# A minibinder against trehalose-6-phosphate hydrolase

A tryptophan on one of the target's strands lay beneath two helices of the starting binder, in a site that also held aromatic, aliphatic and positively charged side chains. The target was trehalose-6-phosphate hydrolase from Gammaproteobacteria, possibly a single domain of it, and the binder was a 74-residue helical minibinder.

Target sequence: MSPSVFYTYQKLIALRKQEAVLTWGDYQDLLPNSPVLWCYRREWKGQTLLVIANLSRETQPWQPGKMLGNWQLVMHNYEEASPQPCAMTLRPFEAVWWLQK

Starting binder sequence: MSEEARRALRRLRRVLKRMAEYAPLMYAFHLADIEAKVFEGELDAEEVLREIERILEEYRSDFTEEQLRDILRQ

The predicted pose of the binder on its target:
Amino acid sequence: MSPSVFYTYQKLIALRKQEAVLTWGDYQDLLPNSPVLWCYRREWKGQTLLVIANLSRETQPWQPGKMLGNWQLVMHNYEEASPQPCAMTLRPFEAVWWLQK
Amino acid sequence: MSEEARRALRRLRRVLKRMAEYAPLMYAFHLADIEAKVFEGELDAEEVLREIERILEEYRSDFTEEQLRDILRQ
């Protein structure tokens, strides 16, 4: 069962106004060969947006490697999500954004 | 799930991932939502293709004409 994802275009609009990395960041797909996970980052002047999505109906492991520094959880489609990008599992259709400035 | 729906989902993934290369946005959340609805039987292939068009129209102003051509290539 996937959760409802009806939330927060308003939150996205606010983030776009506040965070230049969302507009100008250089994109990199971090898991280009995964059939089930979409993981990418955008980087701009030391700021990083990190995004992970489980595109499957199965719980999926994710091993992002060391993620130094403090990250802010900024968008997520389950009611609660990990506050930091780390080795974790992703629930079916779970998507999470973190921001590091 | 029908083969037509699978093809439509592959198109959706291609389009949304290309959009994410040029502009930031809710694409991962849109993709997860639509994938879930297809697995639940709530959307068929034609409806997935209409969701692609809806998403492109919603975010159209974030892309140049050239970027849109690149996003939509086969």

All structures were predicted by computer, and every outcome came from scoring their binding interfaces, not from measurement. Each candidate carried one swap in the parent sequence, meaning the best design up to that point.

## The helices and their connecting loop

Leucine in place of Arg13, in the binder's first helix, ranked worse than the starting design. The arginine had hydrogen-bonded to the backbone of target Pro35 and rested against target Leu55. Leucine's side chain could not make that bond and only grazed Leu55. Binder Leu16 and Leu25 gained contacts elsewhere, while binder Phe29 lost one with target Trp97. The missing hydrogen bond was a likely cost, and Arg13 stayed.

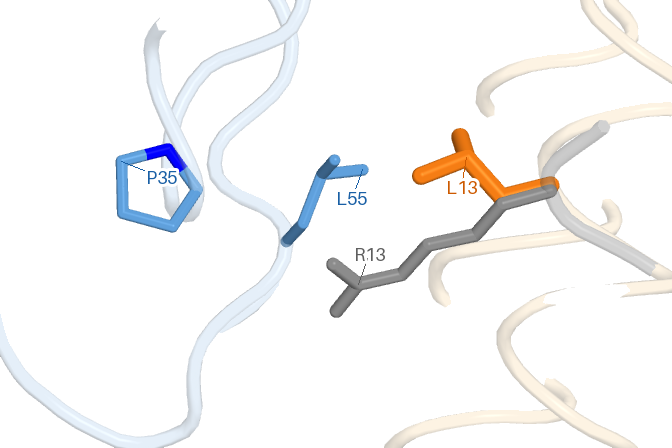
Leucine (orange) in place of binder Arg13 (gray), with target Pro35 and Leu55 in blue. The close-ups each come from a single predicted structure, whose polar contacts are dashed; the text follows the consensus of the predictions, so the two can differ.

Serine in place of Ala23, in the loop between the binder's first two helices, was predicted to bind better. Both residues only brushed target Arg42, so the contacts did not explain the gain. A small hydroxyl group may have suited this partly polar neighbourhood better than a plain methyl. Ser23 entered the parent sequence.

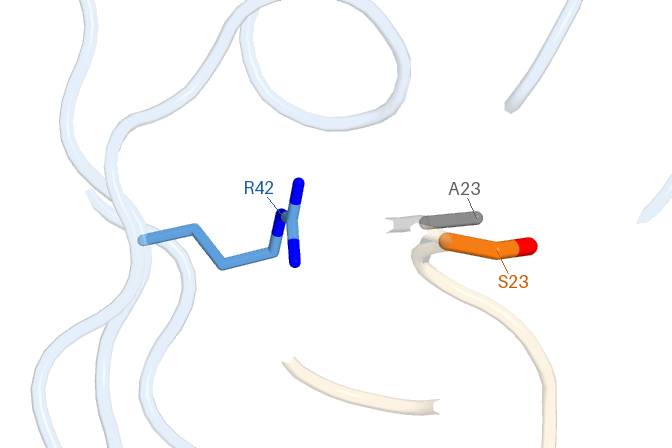
Serine in place of binder Ala23, with target Arg42.

Arginine in place of Ala36, in the second helix, outperformed the parent sequence in silico. Alanine had touched only target Phe93, whereas arginine kept that contact and extended to target Pro3. The long hydrocarbon stem of arginine can lie against rings, so the benefit plausibly came from covering more surface. Arg36 was carried forward.

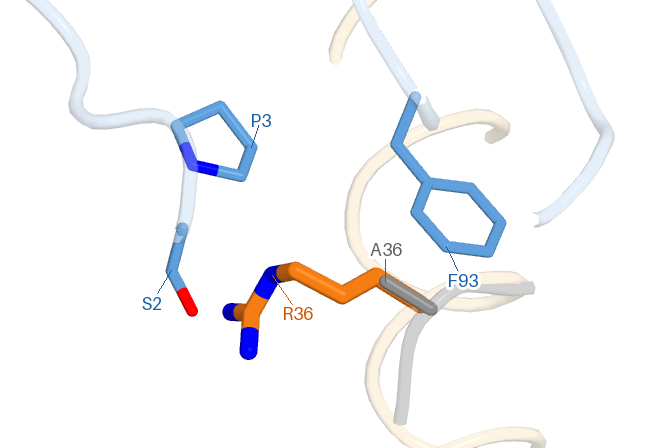
Arginine in place of binder Ala36, with target Ser2, Pro3 and Phe93.

Alanine in place of Pro24, in the loop, left the ranking about the same. Like proline, it sat against target Leu22 and Arg42. It also formed a backbone-to-backbone hydrogen bond with Leu22, and binder Leu25 came into contact with target Leu12. These additions may have been offset by the loss of proline's rigidity. The parent sequence remained as it was.

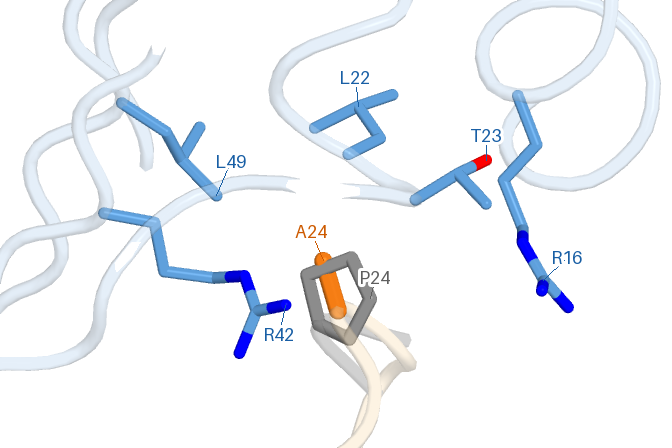
Alanine in place of binder Pro24, with target Arg16, Leu22, Thr23 and Arg42.

Glutamine in place of Glu35, in the second helix, was expected to reduce affinity. Glutamate had lain against target Leu55 and Phe93. Glutamine kept the Phe93 contact but traded packing against Leu55 for a hydrogen bond to its backbone. Binder Arg13 also came away from Leu55, and binder Phe29 from target Val96. The new bond apparently did not repay the lost packing, and Glu35 was retained.

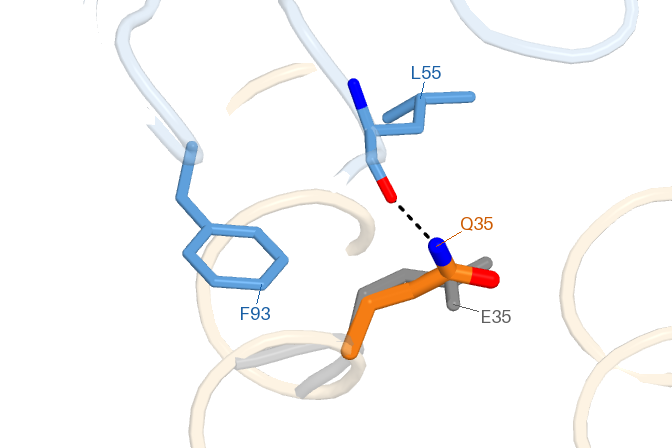
Glutamine in place of binder Glu35, with target Leu55 and Phe93.

## Around the target's Trp38 and Arg16

With isoleucine in place of Ala28, in the second helix, the candidate ranked far worse. Alanine had sat directly against target Trp38. Isoleucine also reached target Val51, Ile52, Ala53 and Trp97, but binder Tyr27 lost contact with Trp38, and binder Phe29 with target Val96. The branched side chain probably wedged the helix away from its close fit on the strands, so touching more residues brought no benefit. Ala28 stayed.

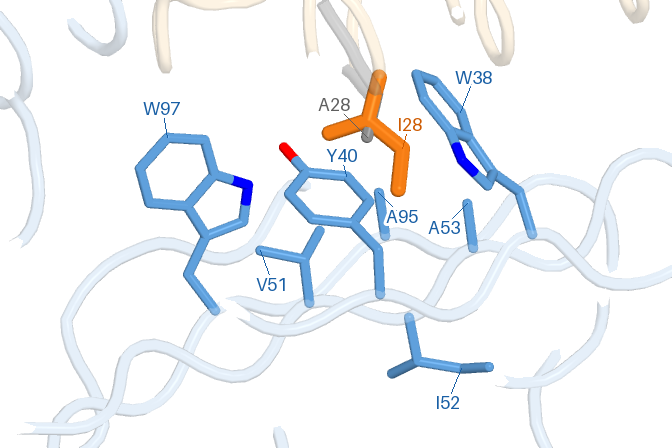
Isoleucine in place of binder Ala28, with target Trp38, Val51, Ile52, Ala53 and Trp97.

Tryptophan in place of Lys17, in the first helix, was predicted to bind far worse. Both side chains leaned on target Trp38, and the contacts offered no clear reason for so large a drop. One possibility was that a slender, flexible lysine could drape over the target's ring where a rigid indole fitted poorly. Its positive charge may also have helped, and the lysine was kept.

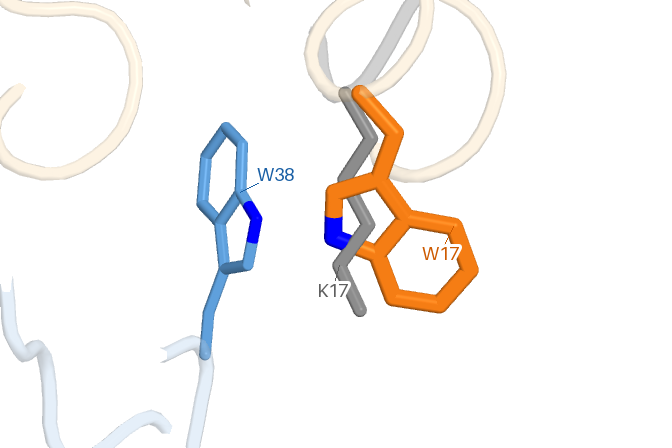
Tryptophan in place of binder Lys17, with target Trp38.

Glycine in place of Leu25, in the loop, was expected to enhance affinity. Leucine had pressed against target Arg16, while glycine only skimmed target Arg16, Tyr40 and Trp97. However, the backbone of binder Pro24 now hydrogen-bonded to Arg16, and binder Ala20 met target Tyr27. Removing the side chain seemed to give the loop the room or flexibility to present its backbone to the arginine. Gly25 joined the parent sequence.

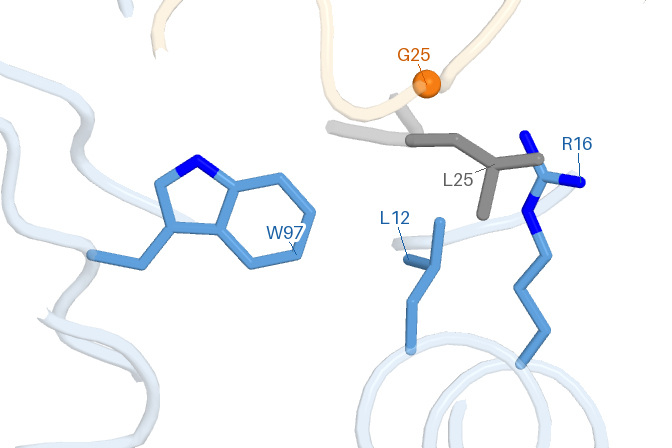
Glycine in place of binder Leu25, with target Leu12, Arg16 and Trp97.

Phenylalanine in place of Ala28 underperformed in silico by a large margin. The ring spread beyond target Trp38 to target Tyr40, Val51, Ala53 and Ala95. Meanwhile, binder Ala20 parted from target Tyr27, and binder Pro24 from target Thr23 and Arg42. As with isoleucine, local gains came with losses nearby, suggesting that the second helix had room for only a small residue here. The swap was dropped.

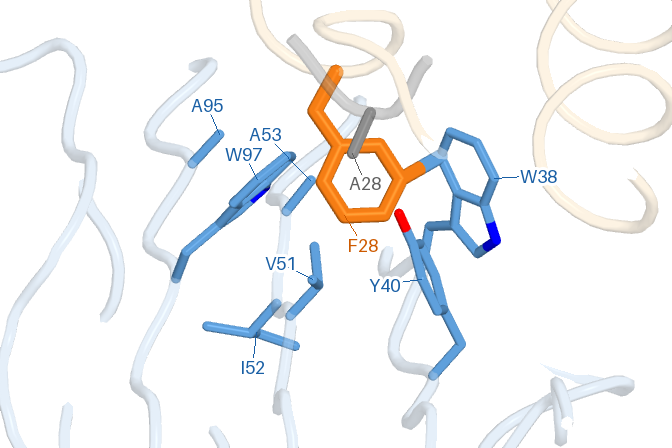
Phenylalanine in place of binder Ala28, with target Trp38, Tyr40, Val51, Ala53 and Ala95.

## Beside the target's Phe93 and Met75

Tryptophan in place of Arg36 ranked about level with the parent sequence. In that parent's model, arginine lay against target Phe93 alone, and tryptophan touched both Phe93 and target Ser2. Since a neutral ring did about as well, arginine's earlier advantage over alanine probably owed more to size than to charge. Arg36 remained.

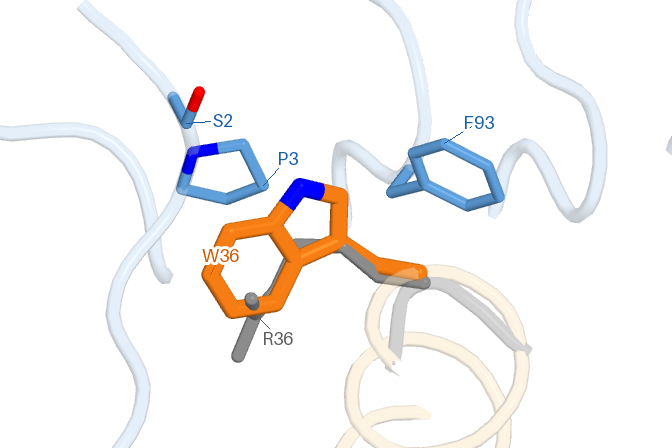
Tryptophan in place of binder Arg36, with target Ser2, Pro3 and Phe93.

Aspartate in place of Phe39, farther along the second helix, made little difference to predicted binding. Phenylalanine had rested on target Arg57 and Phe93. Aspartate still met both and added a salt bridge to Arg57. The charge pair gave no net advantage, perhaps because such pairs compete with water at the rim of an interface. The swap was not adopted.

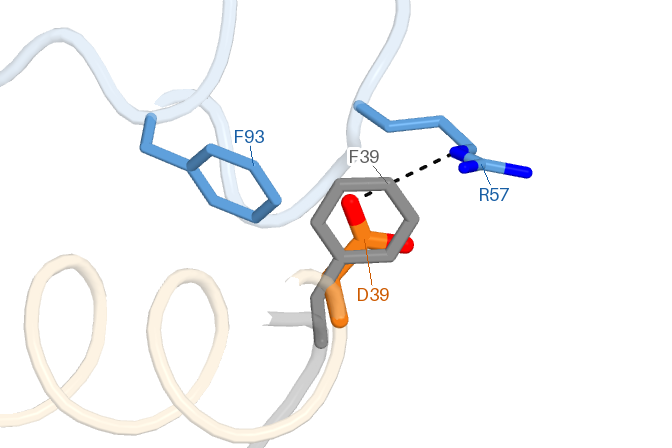
Aspartate in place of binder Phe39, with target Arg57 and Phe93.

Alanine in place of Met26, in the loop, was predicted to bind about equally well. Methionine had stretched across target Thr8, Tyr9, Leu12, Met75 and Trp97, whereas alanine scarcely reached Leu12 and Trp97. Binder Pro24 gained packing against target Arg16 and lost it against target Thr23. The contacts did not explain why so much could be removed at no clear cost. Met26 stayed in the parent sequence.

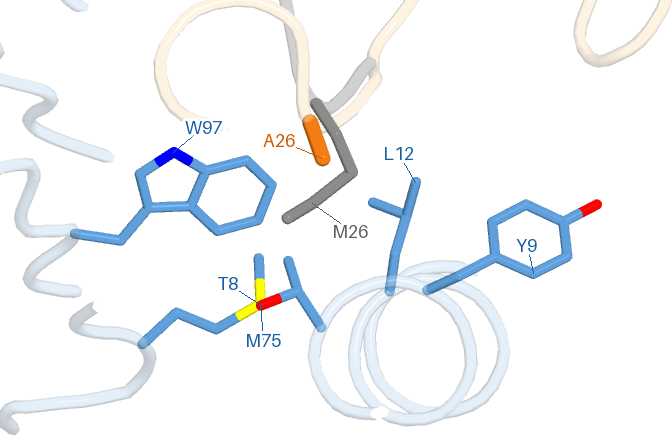
Alanine in place of binder Met26, with target Thr8, Tyr9, Leu12, Met75 and Trp97.

Serine in place of Phe29, in the second helix, ranked worse. The phenyl ring had nestled among target Met75, His76, Asn77, Ala95, Val96 and Trp97, and serine kept only the Trp97 contact. Binder Ala28 also came to touch Trp97, without making up the difference. A small polar residue presumably left this largely nonpolar patch poorly covered, and Phe29 was retained.

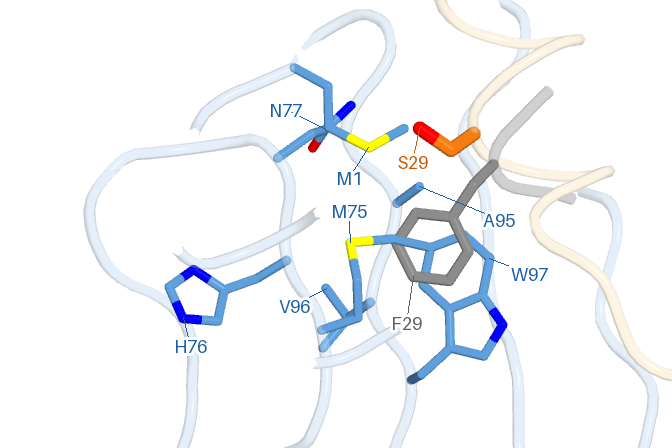
Serine in place of binder Phe29, with target Met75, His76, Asn77, Ala95, Val96 and Trp97.

## The loop and the second helix

Alanine in place of Pro24, now with glycine as the next binder residue, outperformed the parent sequence in silico. Alanine preserved the backbone hydrogen bond to target Arg16 and the contacts with target Leu22 and Arg42, but lost the one with target Thr23. No new contact accounted for the gain. The same swap had been neutral beside binder Leu25, which suggested that releasing proline's backbone constraint helped only once the neighbouring side chain was gone. Ala24 was carried forward.

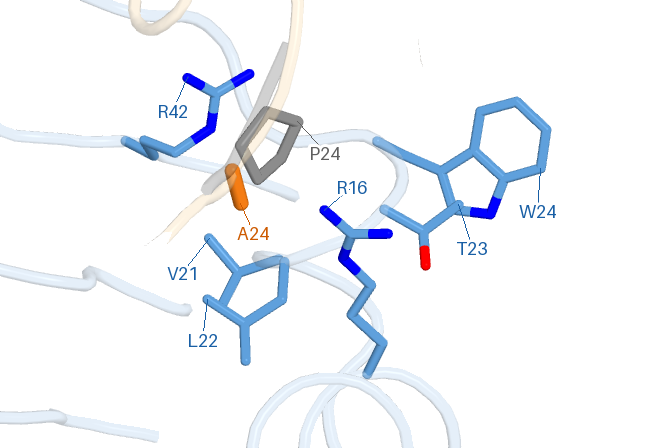
Alanine in place of binder Pro24, with target Arg16, Val21, Leu22, Thr23, Trp24 and Arg42.

Tyrosine in place of Gly25 was predicted to bind worse. Glycine had made only glancing contacts, while tyrosine lay against target Leu12 and Arg16 and hydrogen-bonded to the arginine. In the third helix, however, binder Tyr59 lost its contact with target Leu12, and binder Asp62 its hydrogen bond to target Tyr9. Together with the leucine result, this implied that bulk here interfered with neighbouring interactions. Gly25 stayed.

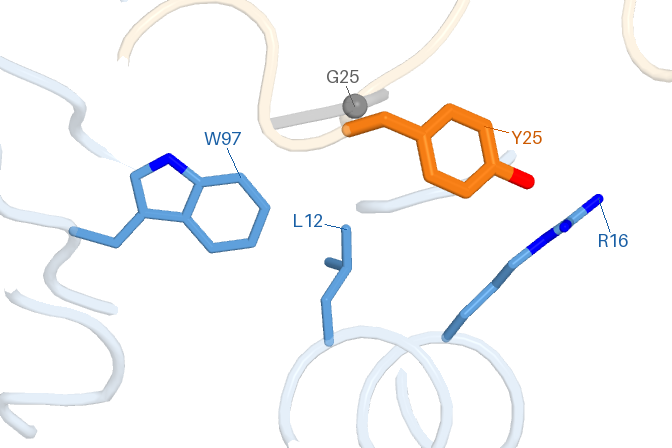
Tyrosine in place of binder Gly25, with target Leu12, Arg16 and Trp97.

With alanine in place of Phe39, the ranking was essentially unchanged. The ring's packing against target Arg57 and Phe93 dwindled to faint contact. Phenylalanine, aspartate and alanine had thus all fared alike, so this position appeared to contribute little. The parent sequence kept Phe39.

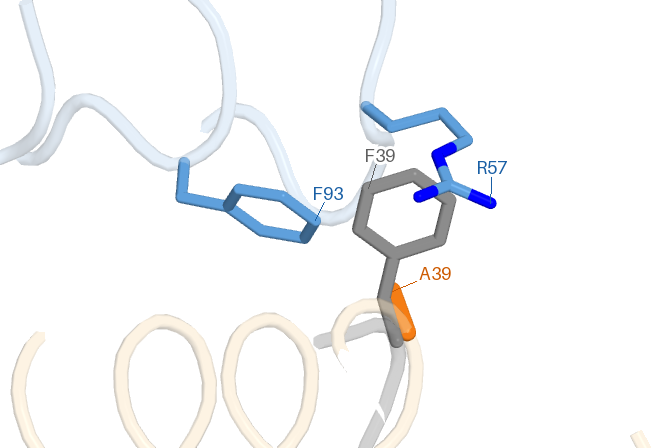
Alanine in place of binder Phe39, with target Arg57 and Phe93.

Alanine in place of Leu31, in the second helix, was expected to leave affinity about where it was. Leucine had bridged target Trp38 and Leu55, and alanine reached only Trp38. Binder Leu16 came into contact with Trp38 as well, which may have compensated. Leu31 was left in place.

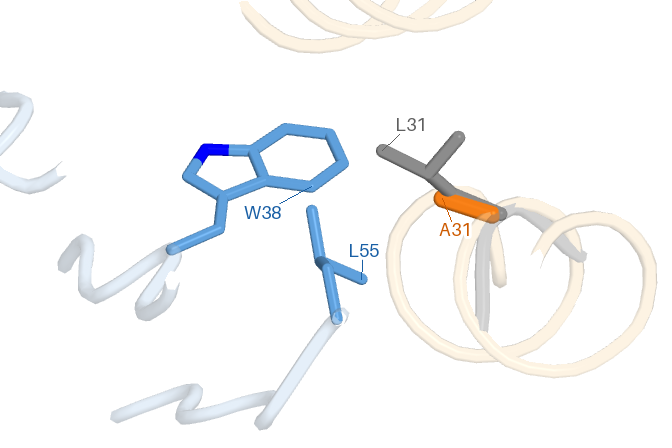
Alanine in place of binder Leu31, with target Trp38 and Leu55.

## The whole interface

The best design combined serine in place of Ala23, alanine in place of Pro24, glycine in place of Leu25 and arginine in place of Ala36. It ranked far better than the start, and its interface was predicted with confidence.

Final binder sequence: MSEEARRALRRLRRVLKRMAEYSAGMYAFHLADIERKVFEGELDAEEVLREIERILEEYRSDFTEEQLRDILRQ

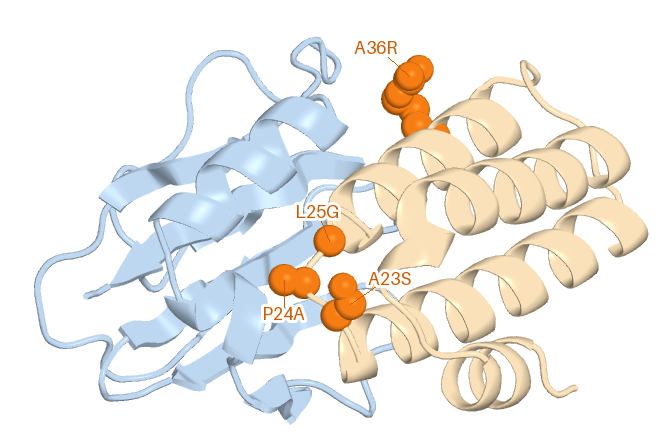
The whole final complex, with the target in pale blue, the binder in pale orange and the side chains that differ from the start as orange spheres.

Against the target's strands, the predictions favored a close fit. The binder did best with a small alanine at position 28 and a flexible lysine at 17 against target Trp38, and a phenyl ring at 29 over the patch around target Met75 and Trp97. To the side, the preferred binder residues were Arg13, bonded to the backbone of target Pro35, and Glu35 and a large side chain at 36, both beside target Phe93.

In the binder's loop, the predictions favored the small residues Ser23, Ala24 and Gly25. In the final model, target Arg16 was held by hydrogen bonds from binder Ser23 and the Ala24 backbone, and by a salt bridge from binder Asp62. Binder positions 26, 31 and 39 were more forgiving, each accepting alanine when changed alone.

The predictions argued most strongly against bulk at binder position 28 and tryptophan at 17. They also disfavored large side chains at 25, serine at 29, leucine at 13 and glutamine at 35. On this target, a swap that gained contacts of its own often ranked worse when other binder residues lost theirs.